# Fitting a minibinder to an intermediate filament rod domain

The surface this binder covers is mostly helical, with aromatic and aliphatic side chains set among charged and polar ones. It belongs to an IF (intermediate filament) rod domain-containing protein from Spirurina. The minibinder has 63 residues, forming two helices joined by a loop. All structures and binding changes here are computed predictions, not observations.

Target sequence: MDQETLNRIDFQNQVQTLLEEIDFMRRVHDQEINELQAMAARDTTPENREYFKNELSSAIRDIRAEYDQICNMNRTDMESWYKLKVQEIQTQSTRQNLEQGYAKEEVKRLRVQLSELRGKLADLEGRNSLLEKQMQELNYQLEDDQRSYEAALNDRDAQIRKMREECQALMMELQMLLDTKQVCQ

Starting binder: MSEQDLKELQEFNAKFMERTKGFKETVKNLKSTPGTNLVKKVALKLIDEIQKAQQEQKEILDS

Predicted starting complex, target first:
């Protein structure tokens, strides 16, 4: 049970207590006045009876009217105040419930959005990992191609050097043959 | 319950006590004759009981 509900219950109890006391005071006053009227009705001397009846009846009427007016004023003041406070509490409670409901729905919506974004992030991270793996494989292929090309260049250079050596050896043989022919006359 | 609500209830009870005090003075000021003395006596006794109840309510609201 929240604090607003507890405050409302305490408030209603205090107002009800005051209203019950107003009603109690009215009932007690009415009972005492009725007993006075019964006592006056039992007095029987003829001349005093008429005088007493008129004065007592007038005094009782005046006292009762003023007491009823005071009780009505107290009741009207308290009931008007209570009505306004109930309206205030209902309006505040309705606004708080609506605000709380909107906040709860916004939290739910944001949680769904967060879950969706986390899923998209995981998918993108998976795609990046795959692309990095493909790039690494392509780099290995490029390195292999470079090594093969360099090896092919080195073989060609070696073949060229060998051909140059063979040419030089053939030129030396030719020179020796030319020198031998000279010696024979 | 808010502190303002309690203060307003205390003010209402104080207003009710003041109205009862005025009523007591009105009864005291009624013309005293053999026909009205008994009514005044009983009414003043009743008003004293009402004032006692209102004082008890004030003590509850102040606690």
């Amino acid at each position: 049970m929240d604090q607003e509900t507890l405050n409302r219950i305490d408030f209603q109890n205090q107002v009800q207590t005051l209203l019950e006391e107003i009603d109690f005071m009215r009932r007690v006053h009415d009972q005492e006045i009725n007993e006075l009227q019964a006592m006056a009705a039992r007095d029987t001397t003829p001349e005093n009876r008429e005088y007493f009846k008129n004065e007592l009846s007038s005094a009782i009427r005046d006292i009762r009217a003023e007491y009823d007016q005071i009780c009505n004023m107290n009741r009207t003041d308290m009931e008007s105040w209570y009505k306004l406070k109930v309206q205030e509490i209902q309006t505040q409670s309705t606004r708080q419930n609506l605000e709380q409901g909107y906040a709860k729905e916004e939290v739910k919506r944001l949680r769904v959005q967060l879950s969706e974004l986390r899923g998209k992030l995981a998918d993108l991270e998976g795609r990046n990992s795959l692309l990095e793996k493909q790039m690494q494989e392509l780099n290995y292929q490029l390195e292999d191609d470079q090594r093969s090309y360099e090896a092919a260049l080195n073989d060609r250079d070696a073949q060229i050097r060998k051909m140059r050596e063979e040419c030089q050896a053939l030129m030396m043989e030719l020179q020796m043959l030319l020198d031998t022919k000279q010696v024979c006359q | 319950m808010s502190e303002q609500d309690l203060k307003e209830l205390q003010e209402f009870n104080a207003k009710f006590m003041e109205r009862t005090k005025g009523f007591k003075e009105t009864v005291k000021n009624l013309k005293s004759t053999p026909g009205t003395n008994l009514v005044k006596k009983v009414a003043l006794k009743l008003i004293d009981e009402i004032q006692k109840a209102q004082q008890e309510q004030k003590e509850i609201l102040d606690s």

Each candidate carries mutations in the binder and is compared with the best design so far, initially the starting one.

## Met1Leu and Leu9Ile

In predicted binding, is the Met1Leu/Leu9Ile candidate an improvement or a regression over the starting design?

Prediction: Neither; it performs on par.

At the binder's tip, methionine grazes the target's Asn7, while leucine grazes its Met1, Asp2 and Gln3. In the first helix, Ile9 rests against the target's Trp81 just as leucine does. The binder's Ala43 also picks up target Ile63. These similar hydrophobic side chains appear interchangeable, and neither mutation is kept.

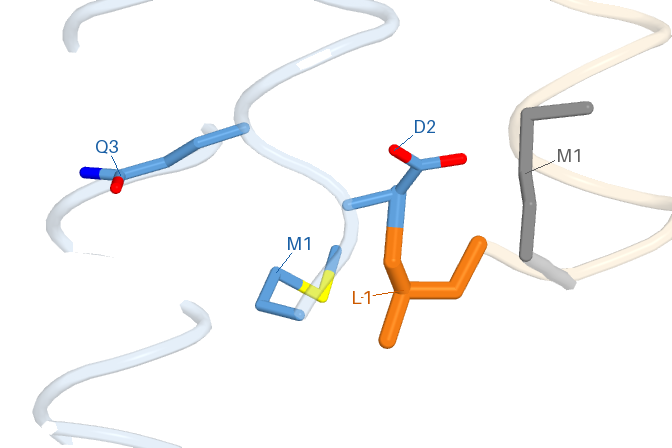
Met1Leu near target Met1, Asp2 and Gln3, with the old binder overlaid on the new pose; in the close-ups, old side chains are gray, new ones orange and target residues blue. Only one of the repeated predictions is pictured each time, with dashes for its possible hydrogen bonds; the text follows the consensus of the predictions, so the two can differ.

## Phe16Leu and Leu38Met

If Phe16Leu and Leu38Met were the only differences from the best design so far, would modelled binding remain the same?

Prediction: No, it would decrease.

Phe16, in the first helix, lies against the target's Asn74 and Met78; Leu38, in the second, has no stable partner. The candidate cannot be placed reliably on the target. Losing the ring may matter, but the two effects cannot be separated. Both mutations are dropped.

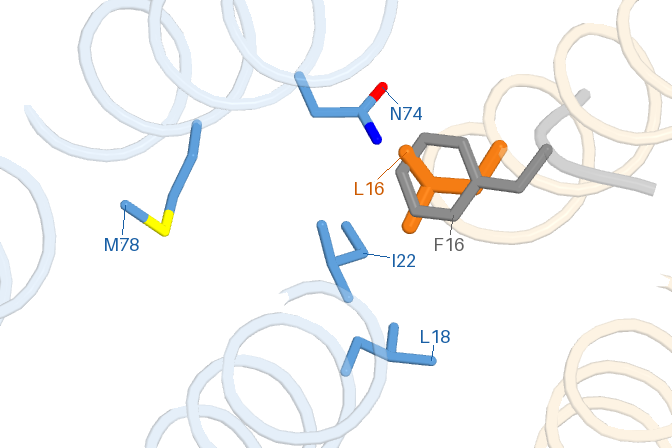
Phe16Leu with target Leu18, Ile22, Asn74 and Met78.

## Phe16Arg

Would one anticipate the Phe16Arg candidate to bind less well than the best design so far?

Prediction: No; one would anticipate better binding.

Arginine keeps the contact with the target's Asn74 but gives up Met78. The binder's Arg19 gains target Ile70, while its Lys15 loses a salt bridge to target Asp77. A long side chain with a polar end may suit the asparagine, though the contacts do not clearly explain the gain. Phe16Arg is carried forward.

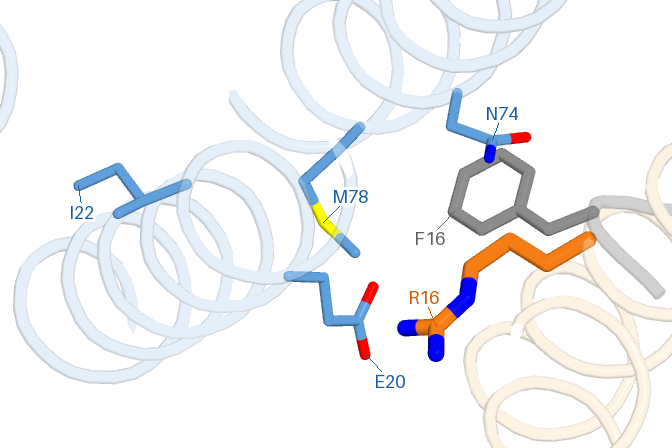
Phe16Arg with target Glu20, Ile22, Asn74 and Met78.

## Arg16His and Val39Tyr

Would the Arg16His/Val39Tyr candidate be expected to bind less well than the best design so far?

Prediction: Yes, far less well.

Histidine shortens the side chain facing the target's Asn74. Val39, in the second helix, nestles against target Gln31, Leu56 and Ile60, with a backbone hydrogen bond to Glu35. Tyrosine may be too bulky there, but either change could explain why no dependable pose emerges. Neither is kept.

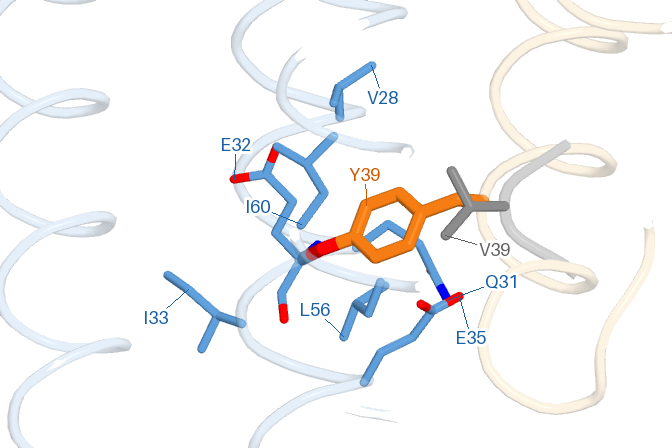
Val39Tyr with target residues including Gln31, Glu35, Leu56 and Ile60.

## Leu9Val

Does the model make Leu9Val an improvement or a regression over the best design so far?

Prediction: Neither; the two are level.

The smaller valine still meets the target's Trp81 and adds its Leu6, while the binder's Val39 loses target Ile60. Together with the isoleucine result, this suggests that position 9 accepts several hydrophobic shapes. Leucine stays.

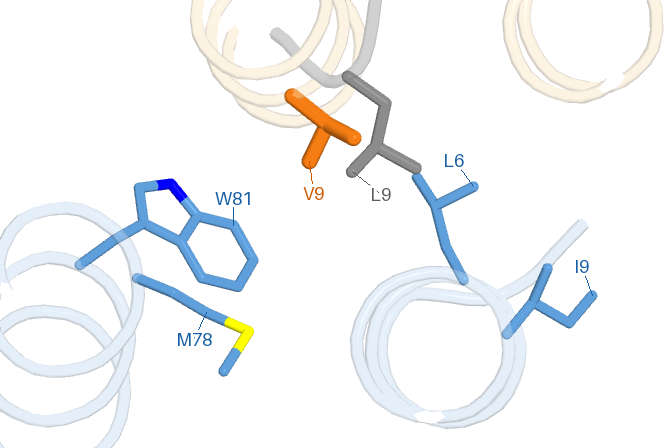
Leu9Val with target Leu6, Ile9, Met78 and Trp81.

## Arg19Lys

With Arg19Lys as the only difference from the best design so far, would computed binding remain the same?

Prediction: No, it would fall sharply.

Arg19, in the first helix, lies along the target's Ile70 and Met73, hydrogen-bonds to Asn74 and forms a salt bridge with Asp77. Lysine keeps the charge, yet the complex becomes uncertain. Arginine's broad guanidinium group probably serves both polar partners in a way that a single amine cannot, and it is retained.

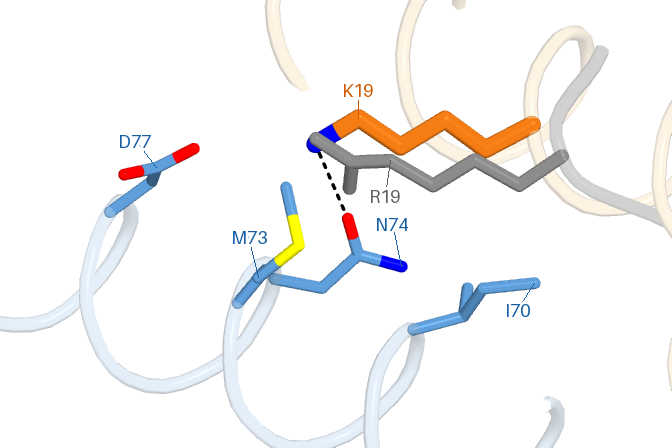
Arg19Lys with target Ile70, Met73, Asn74 and Asp77.

## Pro34Met

Should one anticipate weaker binding from Pro34Met than from the best design so far?

Prediction: Yes, much weaker binding is anticipated.

Pro34 sits in the binder's loop and only brushes the target's Phe52. With methionine, the model finds no convincing placement. So slight a contact does not explain the loss; the long side chain might disturb the loop. The mutation is discarded.

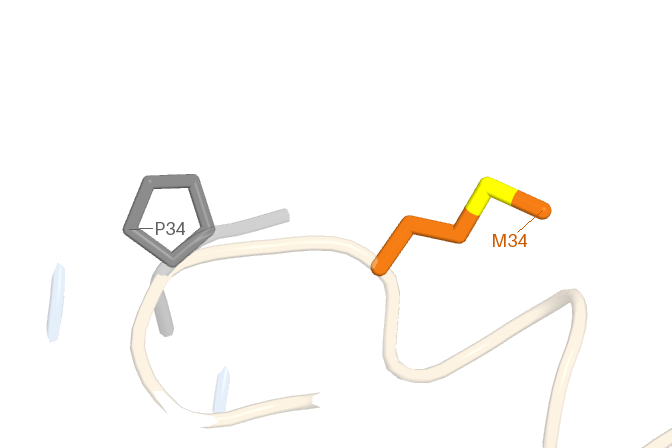
Pro34Met overlaid on the earlier design's pose, with no target residue close enough to draw.

## Phe12Leu

Would the Phe12Leu candidate bind less well in the model than the best design so far?

Prediction: No, it would bind better.

In the current design, Phe12 of the first helix touches the target's Asp77 and Met78. Leucine keeps both and restores a contact with Trp81 that the starting design has. A smaller, more flexible hydrophobic group may settle more easily beside the tryptophan. Phe12Leu joins the design.

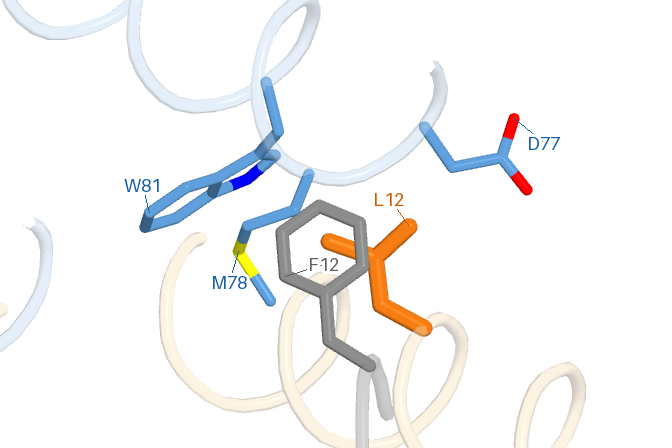
Phe12Leu with target Asp77, Met78 and Trp81.

## Arg19Asp

For predicted binding, is Arg19Asp a step forward or back from the best design so far?

Prediction: A large step back.

Aspartate is too short to match arginine's reach across the target's Ile70, Met73 and Asn74, and it would bring a negative charge toward Asp77. No trustworthy pose results. Since lysine also fares badly, charge reversal is probably only part of the cause. Arginine remains.

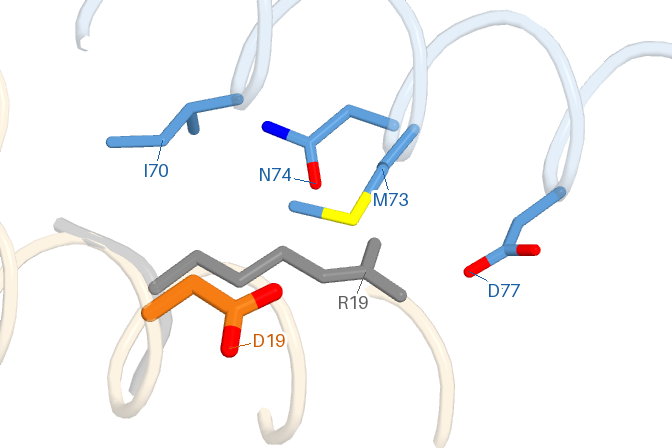
Arg19Asp overlaid on the earlier design's pose, with target Ile70, Met73, Asn74 and Asp77.

## Val42Ile and Leu46Tyr

If only Val42Ile and Leu46Tyr set a candidate apart from the best design so far, would modelled binding hold steady?

Prediction: No, it would decrease.

In the second helix, Val42 touches the target's Gln31, and Leu46 its Phe24 and Arg27. Neither replacement keeps a lasting contact, and the binder shifts. Its Glu49 loses a salt bridge to target Arg27, and the two chains' Met1 residues separate. Added bulk at either position may dislodge the helix. Both mutations are set aside.

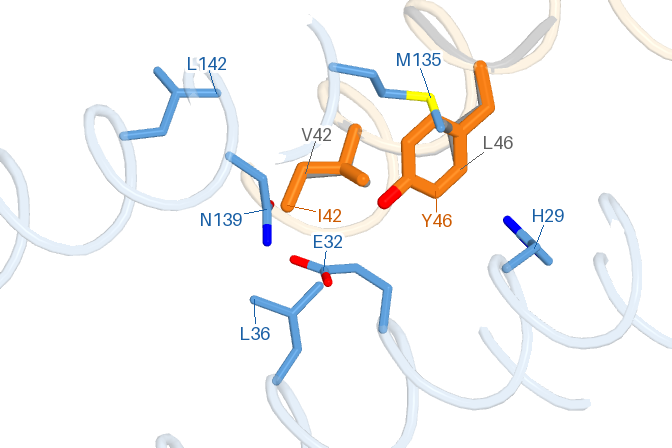
Leu46Tyr and Val42Ile, with the old binder overlaid on the new pose, near target His29, Glu32, Leu36, Met135, Asn139 and Leu142.

## Thr26Lys

Would one expect Thr26Lys to bind less well than the best design so far?

Prediction: No, comparable binding is expected.

Thr26, in the first helix, only skims the target's Glu66. Lysine lies against that glutamate and forms a salt bridge. An exposed ion pair competes with water, which may explain why it brings no advantage. Threonine stays.

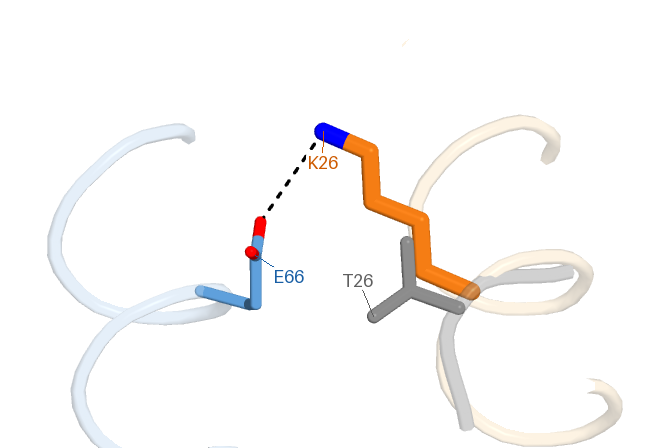
Thr26Lys with target Glu66.

## Thr26Ser

Would Thr26Ser be predicted to bind less well than the best design so far?

Prediction: No, about as well.

Serine turns threonine's faint contact with the target's Glu66 into a hydrogen bond. As with lysine, an extra polar interaction seems worth little here, and the mutation is not adopted.

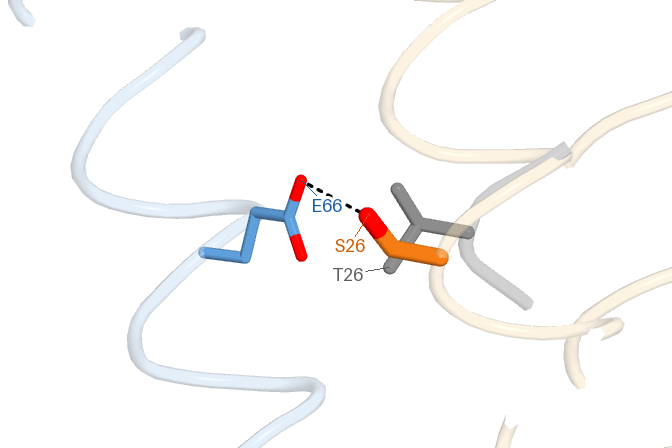
Thr26Ser with target Glu66.

## Ala43Ile

In computed binding, is the Ala43Ile candidate an improvement or a regression over the best design so far?

Prediction: An improvement.

Ala43, in the second helix, reaches only the target's Ile63. Isoleucine adds Phe24 and Val28, plausibly filling hydrophobic space that a methyl group leaves empty. Elsewhere, the binder's Thr26 gains a hydrogen bond to target Glu66 and its Ile50 meets target Phe24, while its Thr36 and Val39 lose target Ala59 and Ile60, respectively. Ala43Ile is carried forward.

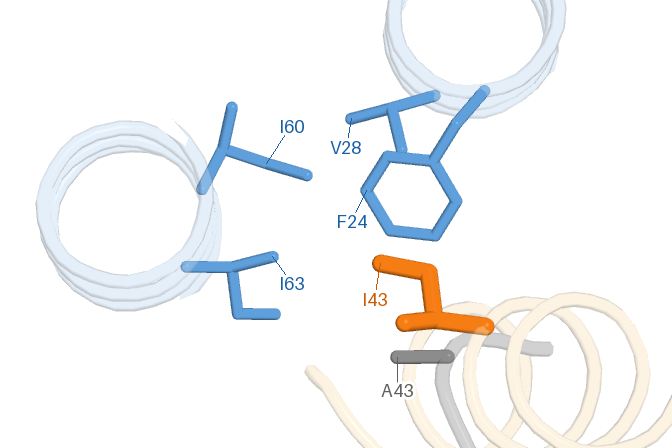
Ala43Ile with target Phe24, Val28, Ile60 and Ile63.

## Leu9Tyr and Leu46Ile

If Leu9Tyr and Leu46Ile were the only changes to the best design so far, would predicted binding stay the same?

Prediction: No, it would increase.

Tyr9 keeps leucine's contact with the target's Trp81 and extends to its Ile9 and Met78. Ile46 meets target Phe24 and Arg27 as leucine does, while the binder's Ile50 loses target Phe24 and Tyr67. The ring's wider coverage could help, but neither mutation is tested alone, so the credit belongs to the pair. Both are kept.

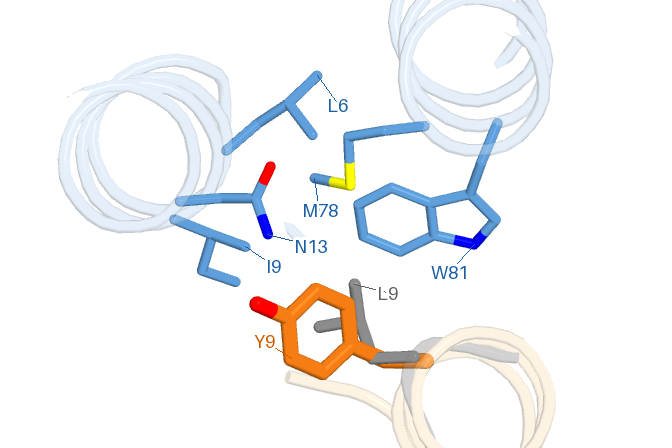
Leu9Tyr with target Leu6, Ile9, Asn13, Met78 and Trp81.

## Phe23Val

Would one anticipate the Phe23Val candidate to bind less well than the best design so far?

Prediction: Yes, far weaker binding is anticipated.

The ring of Phe23, in the first helix, is surrounded by the target's Phe24, Ile63, Glu66, Tyr67 and Ile70. With valine, the binder has no well-defined position. The small side chain probably leaves a gap in this largely hydrophobic site, so phenylalanine is retained.

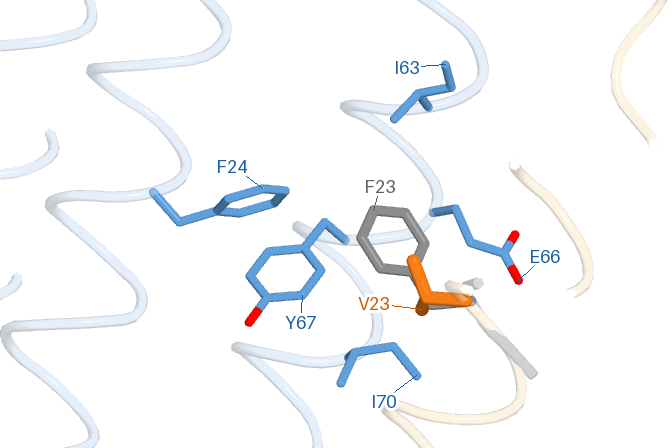
Phe23Val with target Phe24, Ile63, Glu66, Tyr67 and Ile70.

## Asp5Tyr and Lys31Leu

Would the Asp5Tyr/Lys31Leu candidate be expected to bind less well than the best design so far?

Prediction: Yes, much less well.

Asp5, early in the first helix, lies against the target's Lys85 and forms a salt bridge with it, despite the like charge of nearby Glu88. The binder's Lys31, in the loop, has no regular partner. The modelled complex becomes unreliable, perhaps through loss of the salt bridge, though the loop change may contribute. Neither mutation is kept.

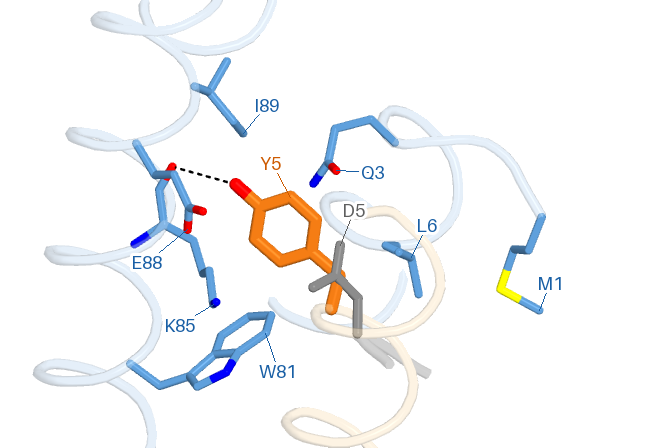
Asp5Tyr with target residues including Trp81, Lys85 and Glu88.

## Arg19Tyr

In the model, does Arg19Tyr bind better or worse than the best design so far?

Prediction: Far worse.

Tyrosine offers bulk and a hydroxyl toward the target's Ile70, Met73 and Asn74, but cannot replace the salt bridge to Asp77. No credible pose is found. Alongside lysine and aspartate, this suggests that the site needs arginine's combination of reach, charge and hydrogen bonding. Arginine stays.

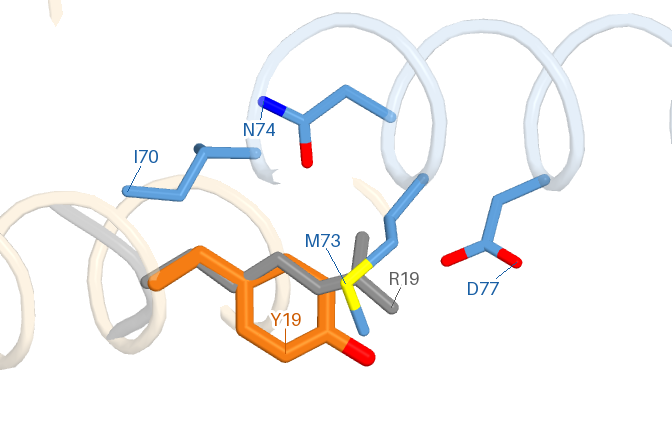
Arg19Tyr overlaid on the earlier design's pose, with target Ile70, Met73, Asn74 and Asp77.

## Pro34Gly

If Pro34Gly were the only difference from the best design so far, would computed binding remain the same?

Prediction: Yes, it would be about the same.

Pro34 now rests on the target's Phe52, and glycine gives up that contact at no apparent cost. The methionine result therefore probably reflects something methionine adds, more than a need for proline's rigidity. Pro34Gly is not adopted.

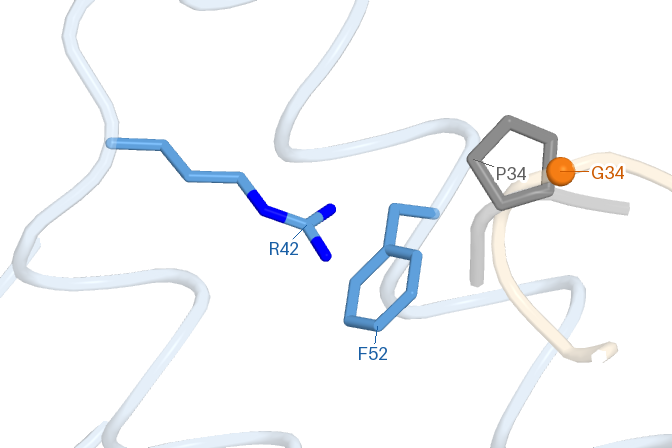
Pro34Gly with target Arg42 and Phe52.

## The resulting design

The best design overall combines Leu9Tyr, Phe12Leu, Phe16Arg, Ala43Ile and Leu46Ile. It is predicted to bind far better than the starting design, and its interface is modelled with confidence.

Final binder: MSEQDLKEYQELNAKRMERTKGFKETVKNLKSTPGTNLVKKVILKIIDEIQKAQQEQKEILDS

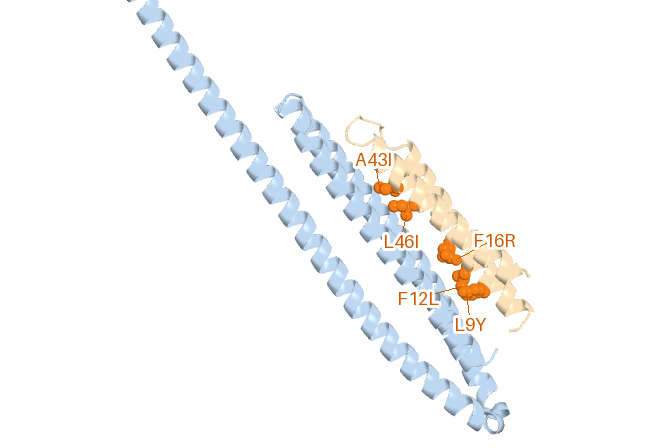
The whole final complex, with the target in pale blue, the binder in pale orange and the side chains that differ from the start as orange spheres.

## What this target wants from a binder

On the binder's first helix, the predictions favor two anchors: Arg19, paired with the target's Asn74 and Asp77, and a large ring at position 23 among the target's Phe24, Ile63, Tyr67 and Ile70. They also favor Arg16 beside target Asn74 and Leu12 against target Met78 and Trp81. Binder position 9 accepts several hydrophobic residues, with tyrosine favored in combination with Ile46. The acidic Asp5 and Glu8 complement the target's Lys85.

On the second helix, they favor aliphatic side chains: Ile43 against the target's Phe24, Val28 and Ile63, valines at 39 and 42, and isoleucine or leucine at 46. The binder's Glu49 supplies a salt bridge to target Arg27.

The predictions argue against replacing Arg19, even with lysine, shrinking Phe23 to valine, or placing methionine at binder position 34. Tyrosine at binder positions 5, 39 or 46 and leucine or histidine at 16 also look risky, although each is tested only alongside another mutation. Extra polar contacts from binder position 26 bring no predicted gain.